The binder covers a surface made mostly of β-strands on a lipocalin-like domain-containing protein from an unclassified Bacteroides. Its first strand pairs with a target strand, while two helices and its tail lie against nonpolar side chains bordered by charged ones. All structures and binding outcomes here are computed, with no affinity measurements behind them.

Target sequence: MKEITLLTIGLLLFGLGNAFGQKSRKLEGGWIMVYSKWEMPDTTVELSQFDKPSYKIFTGKYFTLSRLDENDEFIGHFGTYSYDGKTYVENIEYSSYEYVIGRSETFKSSIKGDQWTIEGKIGKEGEGFKLKEVWERIE

Starting binder: KLIIRGMPEREALIEELEVLYEAVEADPDDLSDAENMMLQMVSSGNPAVLREVIDLLEAGDEEAFEEIWSKALERFASGH

A model of the two together, with the target as the first chain:
Amino acid sequence: MKEITLLTIGLLLFGLGNAFGQKSRKLEGGWIMVYSKWEMPDTTVELSQFDKPSYKIFTGKYFTLSRLDENDEFIGHFGTYSYDGKTYVENIEYSSYEYVIGRSETFKSSIKGDQWTIEGKIGKEGEGFKLKEVWERIE
Amino acid sequence: KLIIRGMPEREALIEELEVLYEAVEADPDDLSDAENMMLQMVSSGNPAVLREVIDLLEAGDEEAFEEIWSKALERFASGH
């Protein structure tokens, strides 16, 4: 009885600690972009096959983006993120694009199996930029 | 597969890019989010490339315009 009680308390404490810290852990691992759609006032562009795909890697609280541009030069971001199952927020701390450093972006987001989808508007009301991305888990 | 729907009018886009170029030259750290995104789309954030693209658009015809803009859109959709 005493051993069962101590084991039960230990499992509860271990379980509680994991539950409190685990919401954002669903993104942990590696992902590759498989779909991109931008909507602008006059133009919509979609891409569903990538010669040079983008990669994202997540830890418990950090993310990276890594890709190549059209000249095979490296582009990347590093920062922190949060994800609660519905809303994804990223905060860019380092980037090869100086103008994004210190910016935060917020997206509606979901995970279904091995696919992660984000959607959101970019810029202020009336500027008309919308983004949708789909990512597949690779790790 | 790349899918593009819609196209801005050539002269309107050129005018918008000229205004963007002037804003970047005045203070590149005070651009709106839309201005920064357009700069990224057209030039990967490089004002010298933006100037070159504007010059090519001004010198070319509607076919050149469509080709230049389609390439910019594809590059942007590949990962900004």

Each design mutates the parent, meaning the best binder so far, and is compared with it.

We begin with Ala34Gln in helix 2 and Ser78Asp in helix 4, and the predicted hold on the target is looser. Gln34 only grazes the target's Glu127, where alanine rested. Asp78 brings a charge near the target's Leu47 and Phe50 without forming a salt bridge to Arg67, which may be costly.

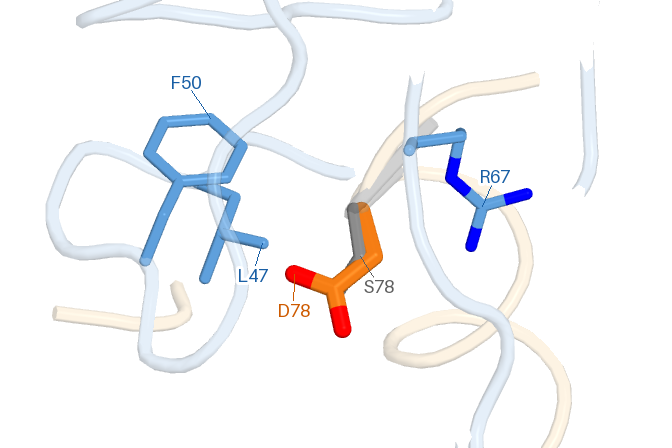
Ser78Asp beside the target's Leu47, Phe50 and Arg67, with the old side chain gray, the new one orange and target residues blue. These views use one predicted model apiece and draw its polar contacts as dashes; the description keeps to bonds found in a majority of the models.

Grafting Arg5Thr, in strand 1, and Ala34Gln onto the parent improves its predicted grip. Thr5 gives up a salt bridge to the target's Glu46 but keeps the backbone pairing with Thr44, and threonine generally suits strands. This time Gln34 hydrogen-bonds to the target's Glu127 backbone and lies against Gly128 and Phe129. Both mutations carry forward.

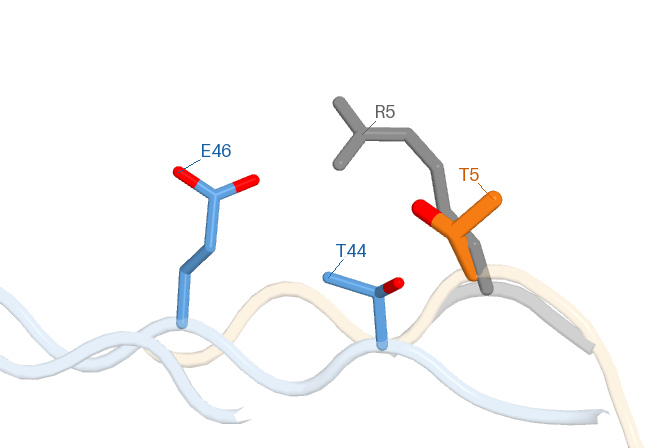
Arg5Thr beside the target's Thr44 and Glu46.

With Leu2Phe, Ala77Leu and Ser78Thr, the modelled grip loosens greatly. Phe2 keeps leucine's contact with the target's Leu47, and Thr78 gains contact with Phe50. In helix 4, Leu77 touches more of the target than alanine did, now including Trp38, so the extra bulk may be crowding the site.

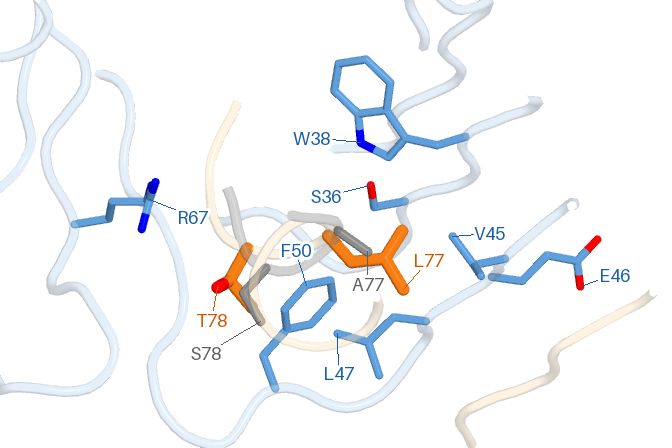
Ala77Leu and Ser78Thr with the target's Ser36, Trp38, Val45, Leu47 and Phe50.

Judged against the parent, the Gln34Ala, Leu73Ile, Ala77Phe design has a far looser predicted hold. Ala34 cannot make glutamine's hydrogen bond. Ile73, in helix 4, keeps the target's Val45 but loses Met40 and Thr43, and Phe77 loses alanine's backbone hydrogen bond to Ser36. Any of these could contribute.

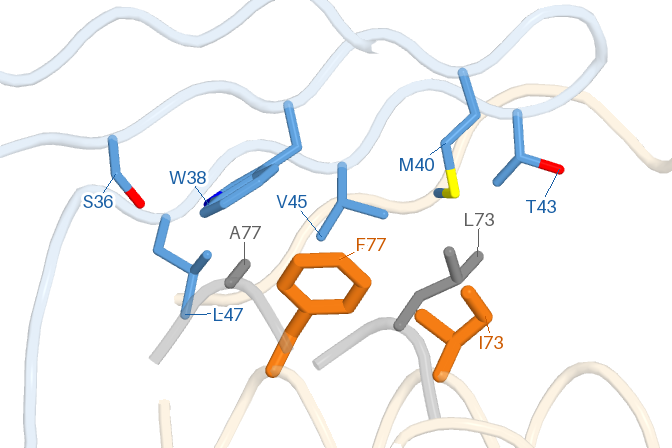
Ala77Phe and Leu73Ile with the target's Ser36, Trp38, Met40, Thr43 and Val45.

Introducing Met37Ile into helix 2 is predicted to loosen the grip. Methionine reaches the target's Trp38, Ile122, Gly128 and Phe129, whereas isoleucine keeps only Ile122 and Phe129. This nonpolar patch seems to need the longer, more flexible side chain.

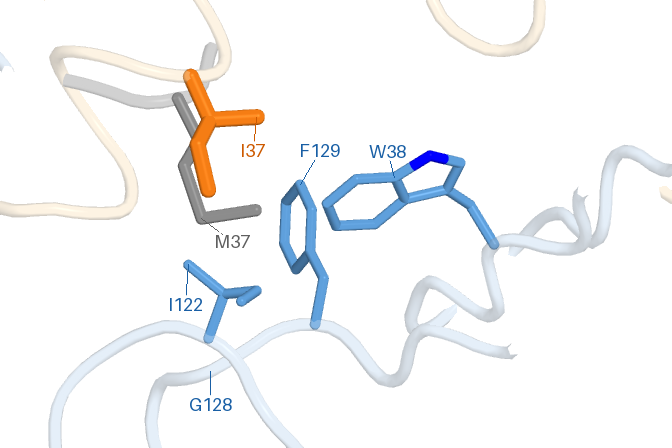
Met37Ile with the target's Trp38, Ile122, Gly128 and Phe129.

The expected grip of the Lys1Gln, Asn36Val design neither tightens nor loosens. At the binder's N-terminus, Gln1 preserves the backbone pairing with the target's Ser48. In helix 2, Val36 touches the target's Tyr99 as asparagine did, and also Arg103. The parent stays.

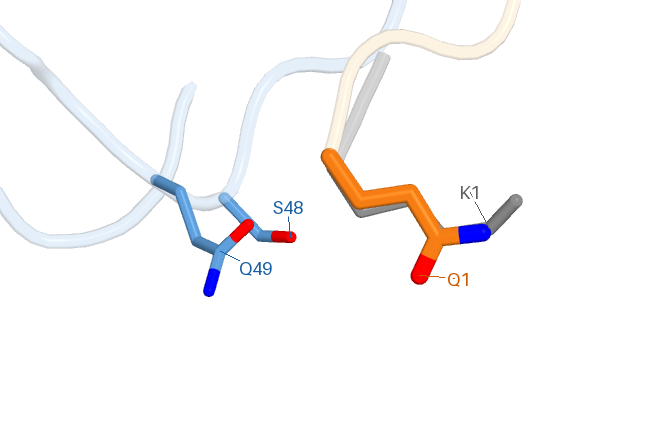
Lys1Gln beside the target's Ser48 and Gln49.

Next come Met41Ile, in helix 2, and Ala77Ser, for which the computed hold is looser. Ile41 keeps the target's Phe129 but no longer reaches Met40. Ser77 loses alanine's contacts with the target's Ser36, Val45 and Leu47, perhaps because a hydroxyl is poorly suited to this largely nonpolar spot.

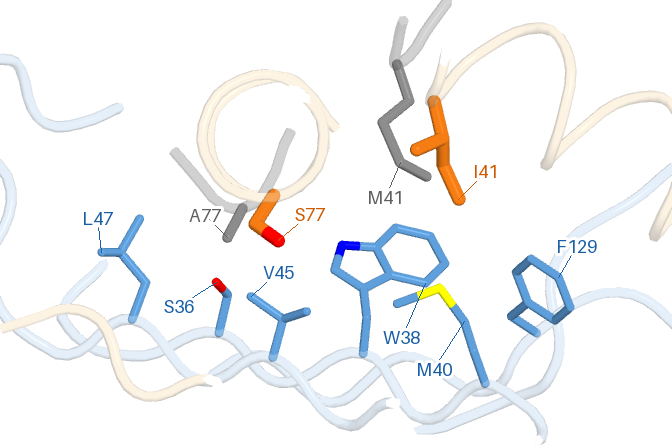
Ala77Ser and Met41Ile with the target's Ser36, Met40, Val45, Leu47 and Phe129.

Placing Ile4Gln in strand 1 greatly loosens the predicted grip. Both residues only brush the target around Thr44 and Val45, so direct contacts explain little. Isoleucine may instead support the strand or the binder's own core.

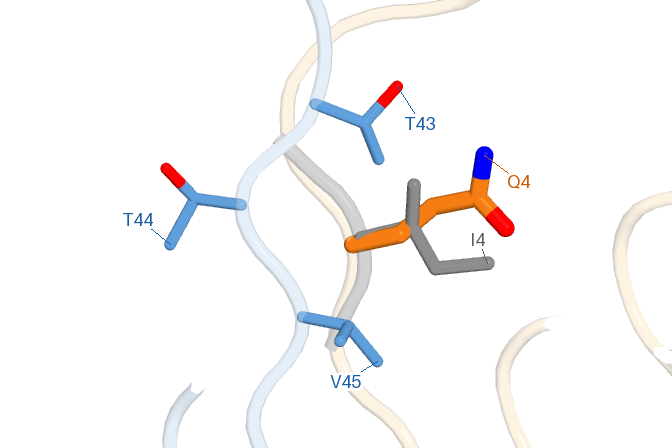
Ile4Gln near the target's Thr43, Thr44 and Val45.

With Phe76Leu in helix 4, the modelled grip tightens. Phenylalanine rested on the target's Trp38; leucine keeps that contact, adds Met40 and makes a backbone hydrogen bond to Trp38. The smaller side chain probably lets the helix settle better. Leu76 joins the parent.

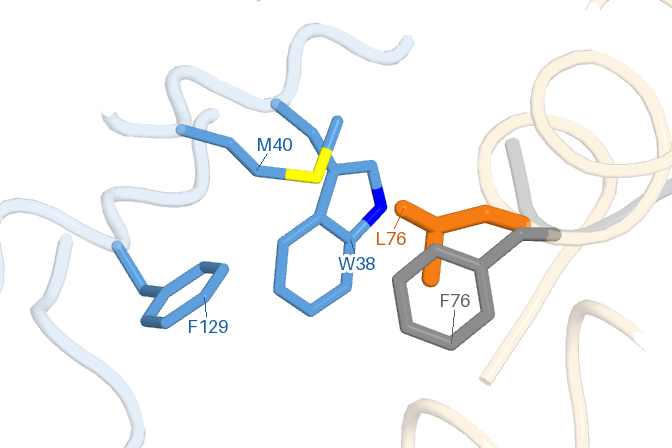
Phe76Leu with the target's Trp38, Met40 and Phe129.

Combining Asn36Lys, Leu76Met and, in the tail, His80Arg gives a looser predicted hold. Met76 reproduces leucine's contacts, and Arg80 gains salt bridges to the target's Glu90 and Glu133, though it sits near Lys56. Lys36 largely loses the target's Tyr99 and puts a positive charge near Arg103, whose salt bridge with the binder's Asp33 disappears. Repulsion there is a plausible cost.

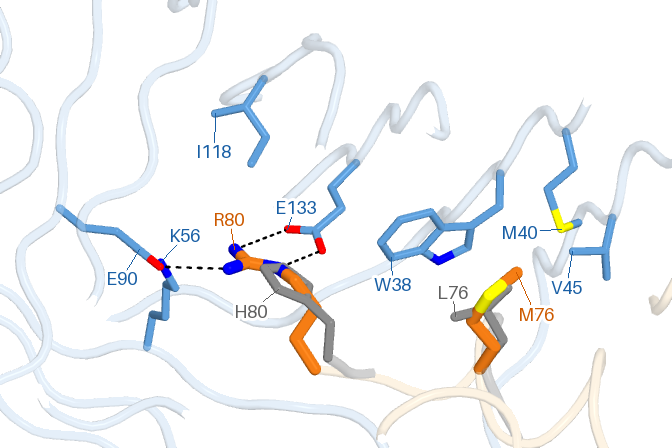
His80Arg and Leu76Met with the target's Trp38, Met40, Lys56, Glu90 and Glu133.

Adding Met7Thr, Asn36Tyr and Gly79Glu is expected to loosen the grip greatly. Thr7, in the loop after strand 1, loses the backbone pairing with the target's Asp42. Tyr36 shifts from the target's Tyr99 to Arg103, and Asp33 again loses its salt bridge. In the tail, Glu79 touches the target's Arg67 but lacks glycine's backbone hydrogen bond to it.

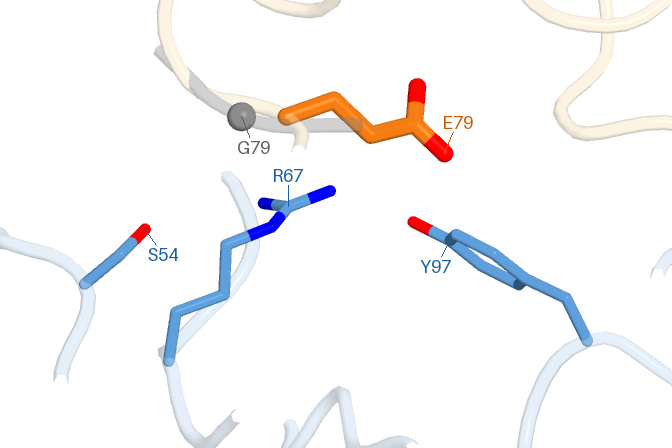
Gly79Glu with the target's Ser54, Arg67 and Tyr97.

The computed grip of the Pro8Phe, Leu73Tyr, Arg75Asn design loosens sharply. In the loop, Phe8 finds no lasting contact where proline skimmed the target's Asp42. Tyr73 keeps leucine's partners, but the binder's nearby Ala77 loses the target's Val45, hinting at crowding. Asn75, in helix 4, trades a salt bridge with the target's Glu70 for hydrogen bonding to Arg67.

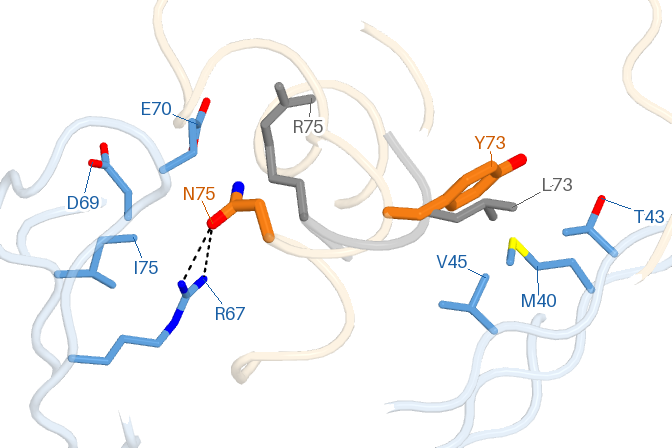
Leu73Tyr and Arg75Asn with the target's Met40, Thr43, Val45, Arg67 and Glu70.

Against the parent, the Met7Gln, Gln34Glu, His80Arg design has a firmer predicted hold. Gln7 keeps the backbone pairing with the target's Asp42. Glu34 moves from the target's Phe129 to Gly123 and hydrogen-bonds to the Lys124 backbone. Arg80 retains histidine's contacts with the target's Trp38 and Leu131 and again forms salt bridges to Glu90 and Glu133. That charge match looks helpful, although no design tests it alone. All three mutations carry forward.

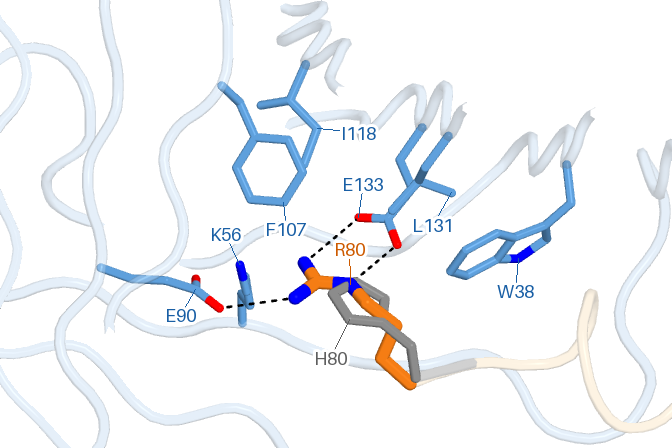
His80Arg with the target's Trp38, Lys56, Glu90, Leu131 and Glu133.

Applying the reversal Thr5Arg leaves the predicted grip essentially unchanged, and Thr5 stays. The salt bridge to the target's Glu46 returns, and the backbone pairing with Thr44 persists. The pairing appears to be what matters, which suggests that the earlier gain owed more to Gln34.

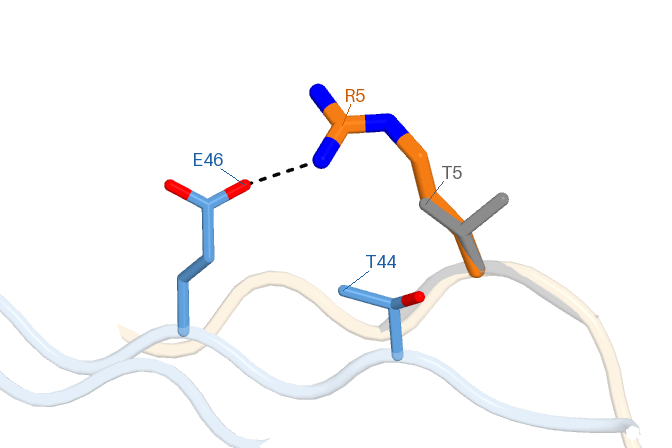
Thr5Arg beside the target's Thr44 and Glu46.

With Asp33Asn, Asn36Gly and Ala77Asn, the modelled grip loosens greatly. In helix 2, neutral Asn33 cannot form the salt bridge to the target's Arg103, and Gly36 has no side chain to offer Tyr99. Asn77 leaves the target's Ser36, Val45 and Leu47 for Phe50 and Arg67, suggesting that helix 4 is displaced.

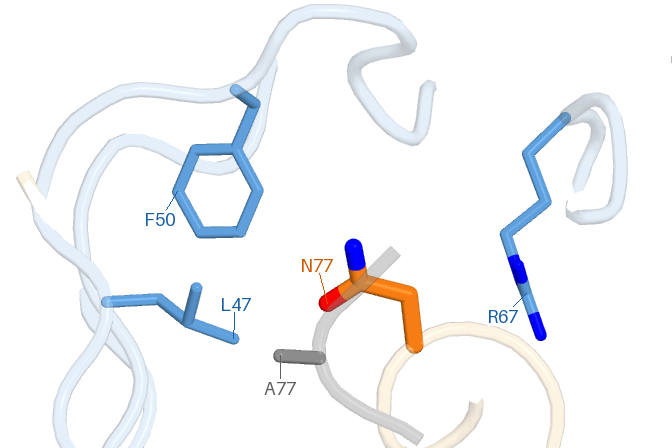
Ala77Asn with the target's Leu47, Phe50 and Arg67, the old binder laid onto the new pose.

For Leu31Phe and Ala77His, the expected hold is far looser. Leu31, in the loop before helix 2, hardly meets the target, and Phe31 makes no stable contact. His77 gives up alanine's contacts, and the binder's Gly79 loses its hydrogen bond to the target's Arg67. The ring is probably too large for the site.

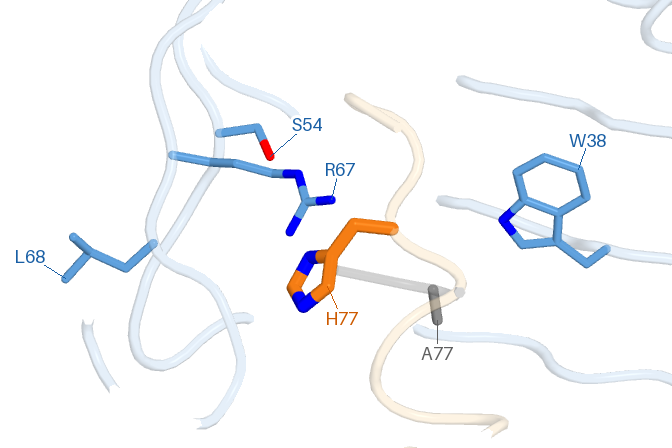
Ala77His with the target's Trp38, Ser54, Arg67 and Leu68, the old binder laid onto the new pose.

Putting Leu2Met and Leu76Lys into the parent loosens its predicted grip. In strand 1, Met2 keeps the target's Leu47 and adds Val45. Lys76 keeps the target's Trp38 but loses Met40, and a charge among these nonpolar residues is the likelier liability.

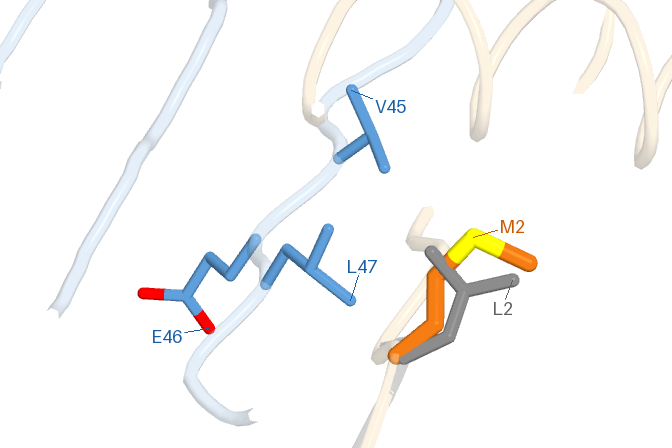
Leu2Met with the target's Val45, Glu46 and Leu47.

The computed grip of the Gln7Gly, Trp69Arg, Leu76Met design loosens greatly. Gly7 still pairs with the target's Asp42, and Met76 keeps leucine's contacts while adding Phe129. Arg69, in helix 4, loses tryptophan's hydrogen bond to the target's Thr43. A more flexible loop or the missing aromatic ring may also destabilize the binder.

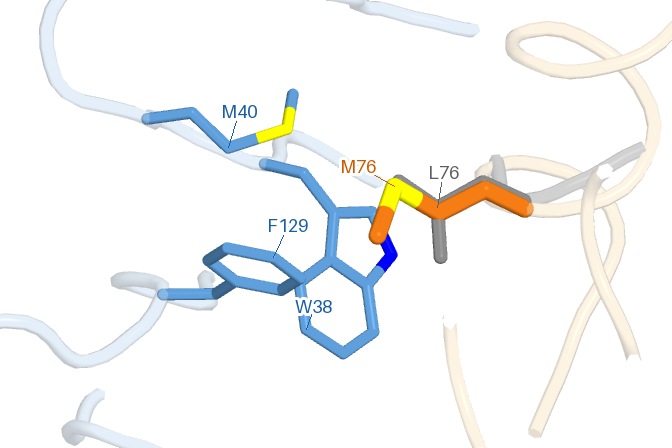
Leu76Met with the target's Trp38, Met40 and Phe129.

The best design overall carries Arg5Thr, Met7Gln, Ala34Glu, Phe76Leu and His80Arg. It is predicted to bind far better than the starting binder, with a confidently modelled interface.

Final binder: KLIITGQPEREALIEELEVLYEAVEADPDDLSDEENMMLQMVSSGNPAVLREVIDLLEAGDEEAFEEIWSKALERLASGR

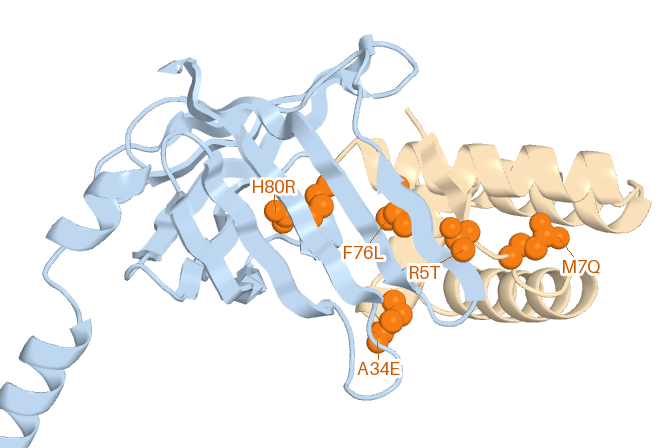
The final complex, with the target pale blue, the binder pale orange and side chains that differ from the start as orange spheres.

The predictions favor a binder whose positions 1, 3, 5 and 7 pair through the backbone with the target's Ser48, Glu46, Thr44 and Asp42. Side chains at 1 and 5 seem to have some freedom, but Ile4 is best kept.

For the nonpolar patch around the target's Trp38, Met40, Val45 and Phe129, they favor a long, flexible Met37, leucine at 73 and 76, and a small Ala77. Isoleucine at 37 and phenylalanine at 76 fare worse. So does every design with a larger or more polar residue at 77, although each carries other mutations too.

Around that patch, the favored design matches charges, with Asp33 facing the target's Arg103, Arg75 facing Glu70, and Arg80 facing Glu90 and Glu133. It also has a polar residue at 34 that can reach the target's loop backbone, and it keeps Trp69 and Gly79. More tentatively, the predictions advise against a positive charge at 36 or 76 and a negative one at 78, and they give no reason to add bulk simply to gain contacts.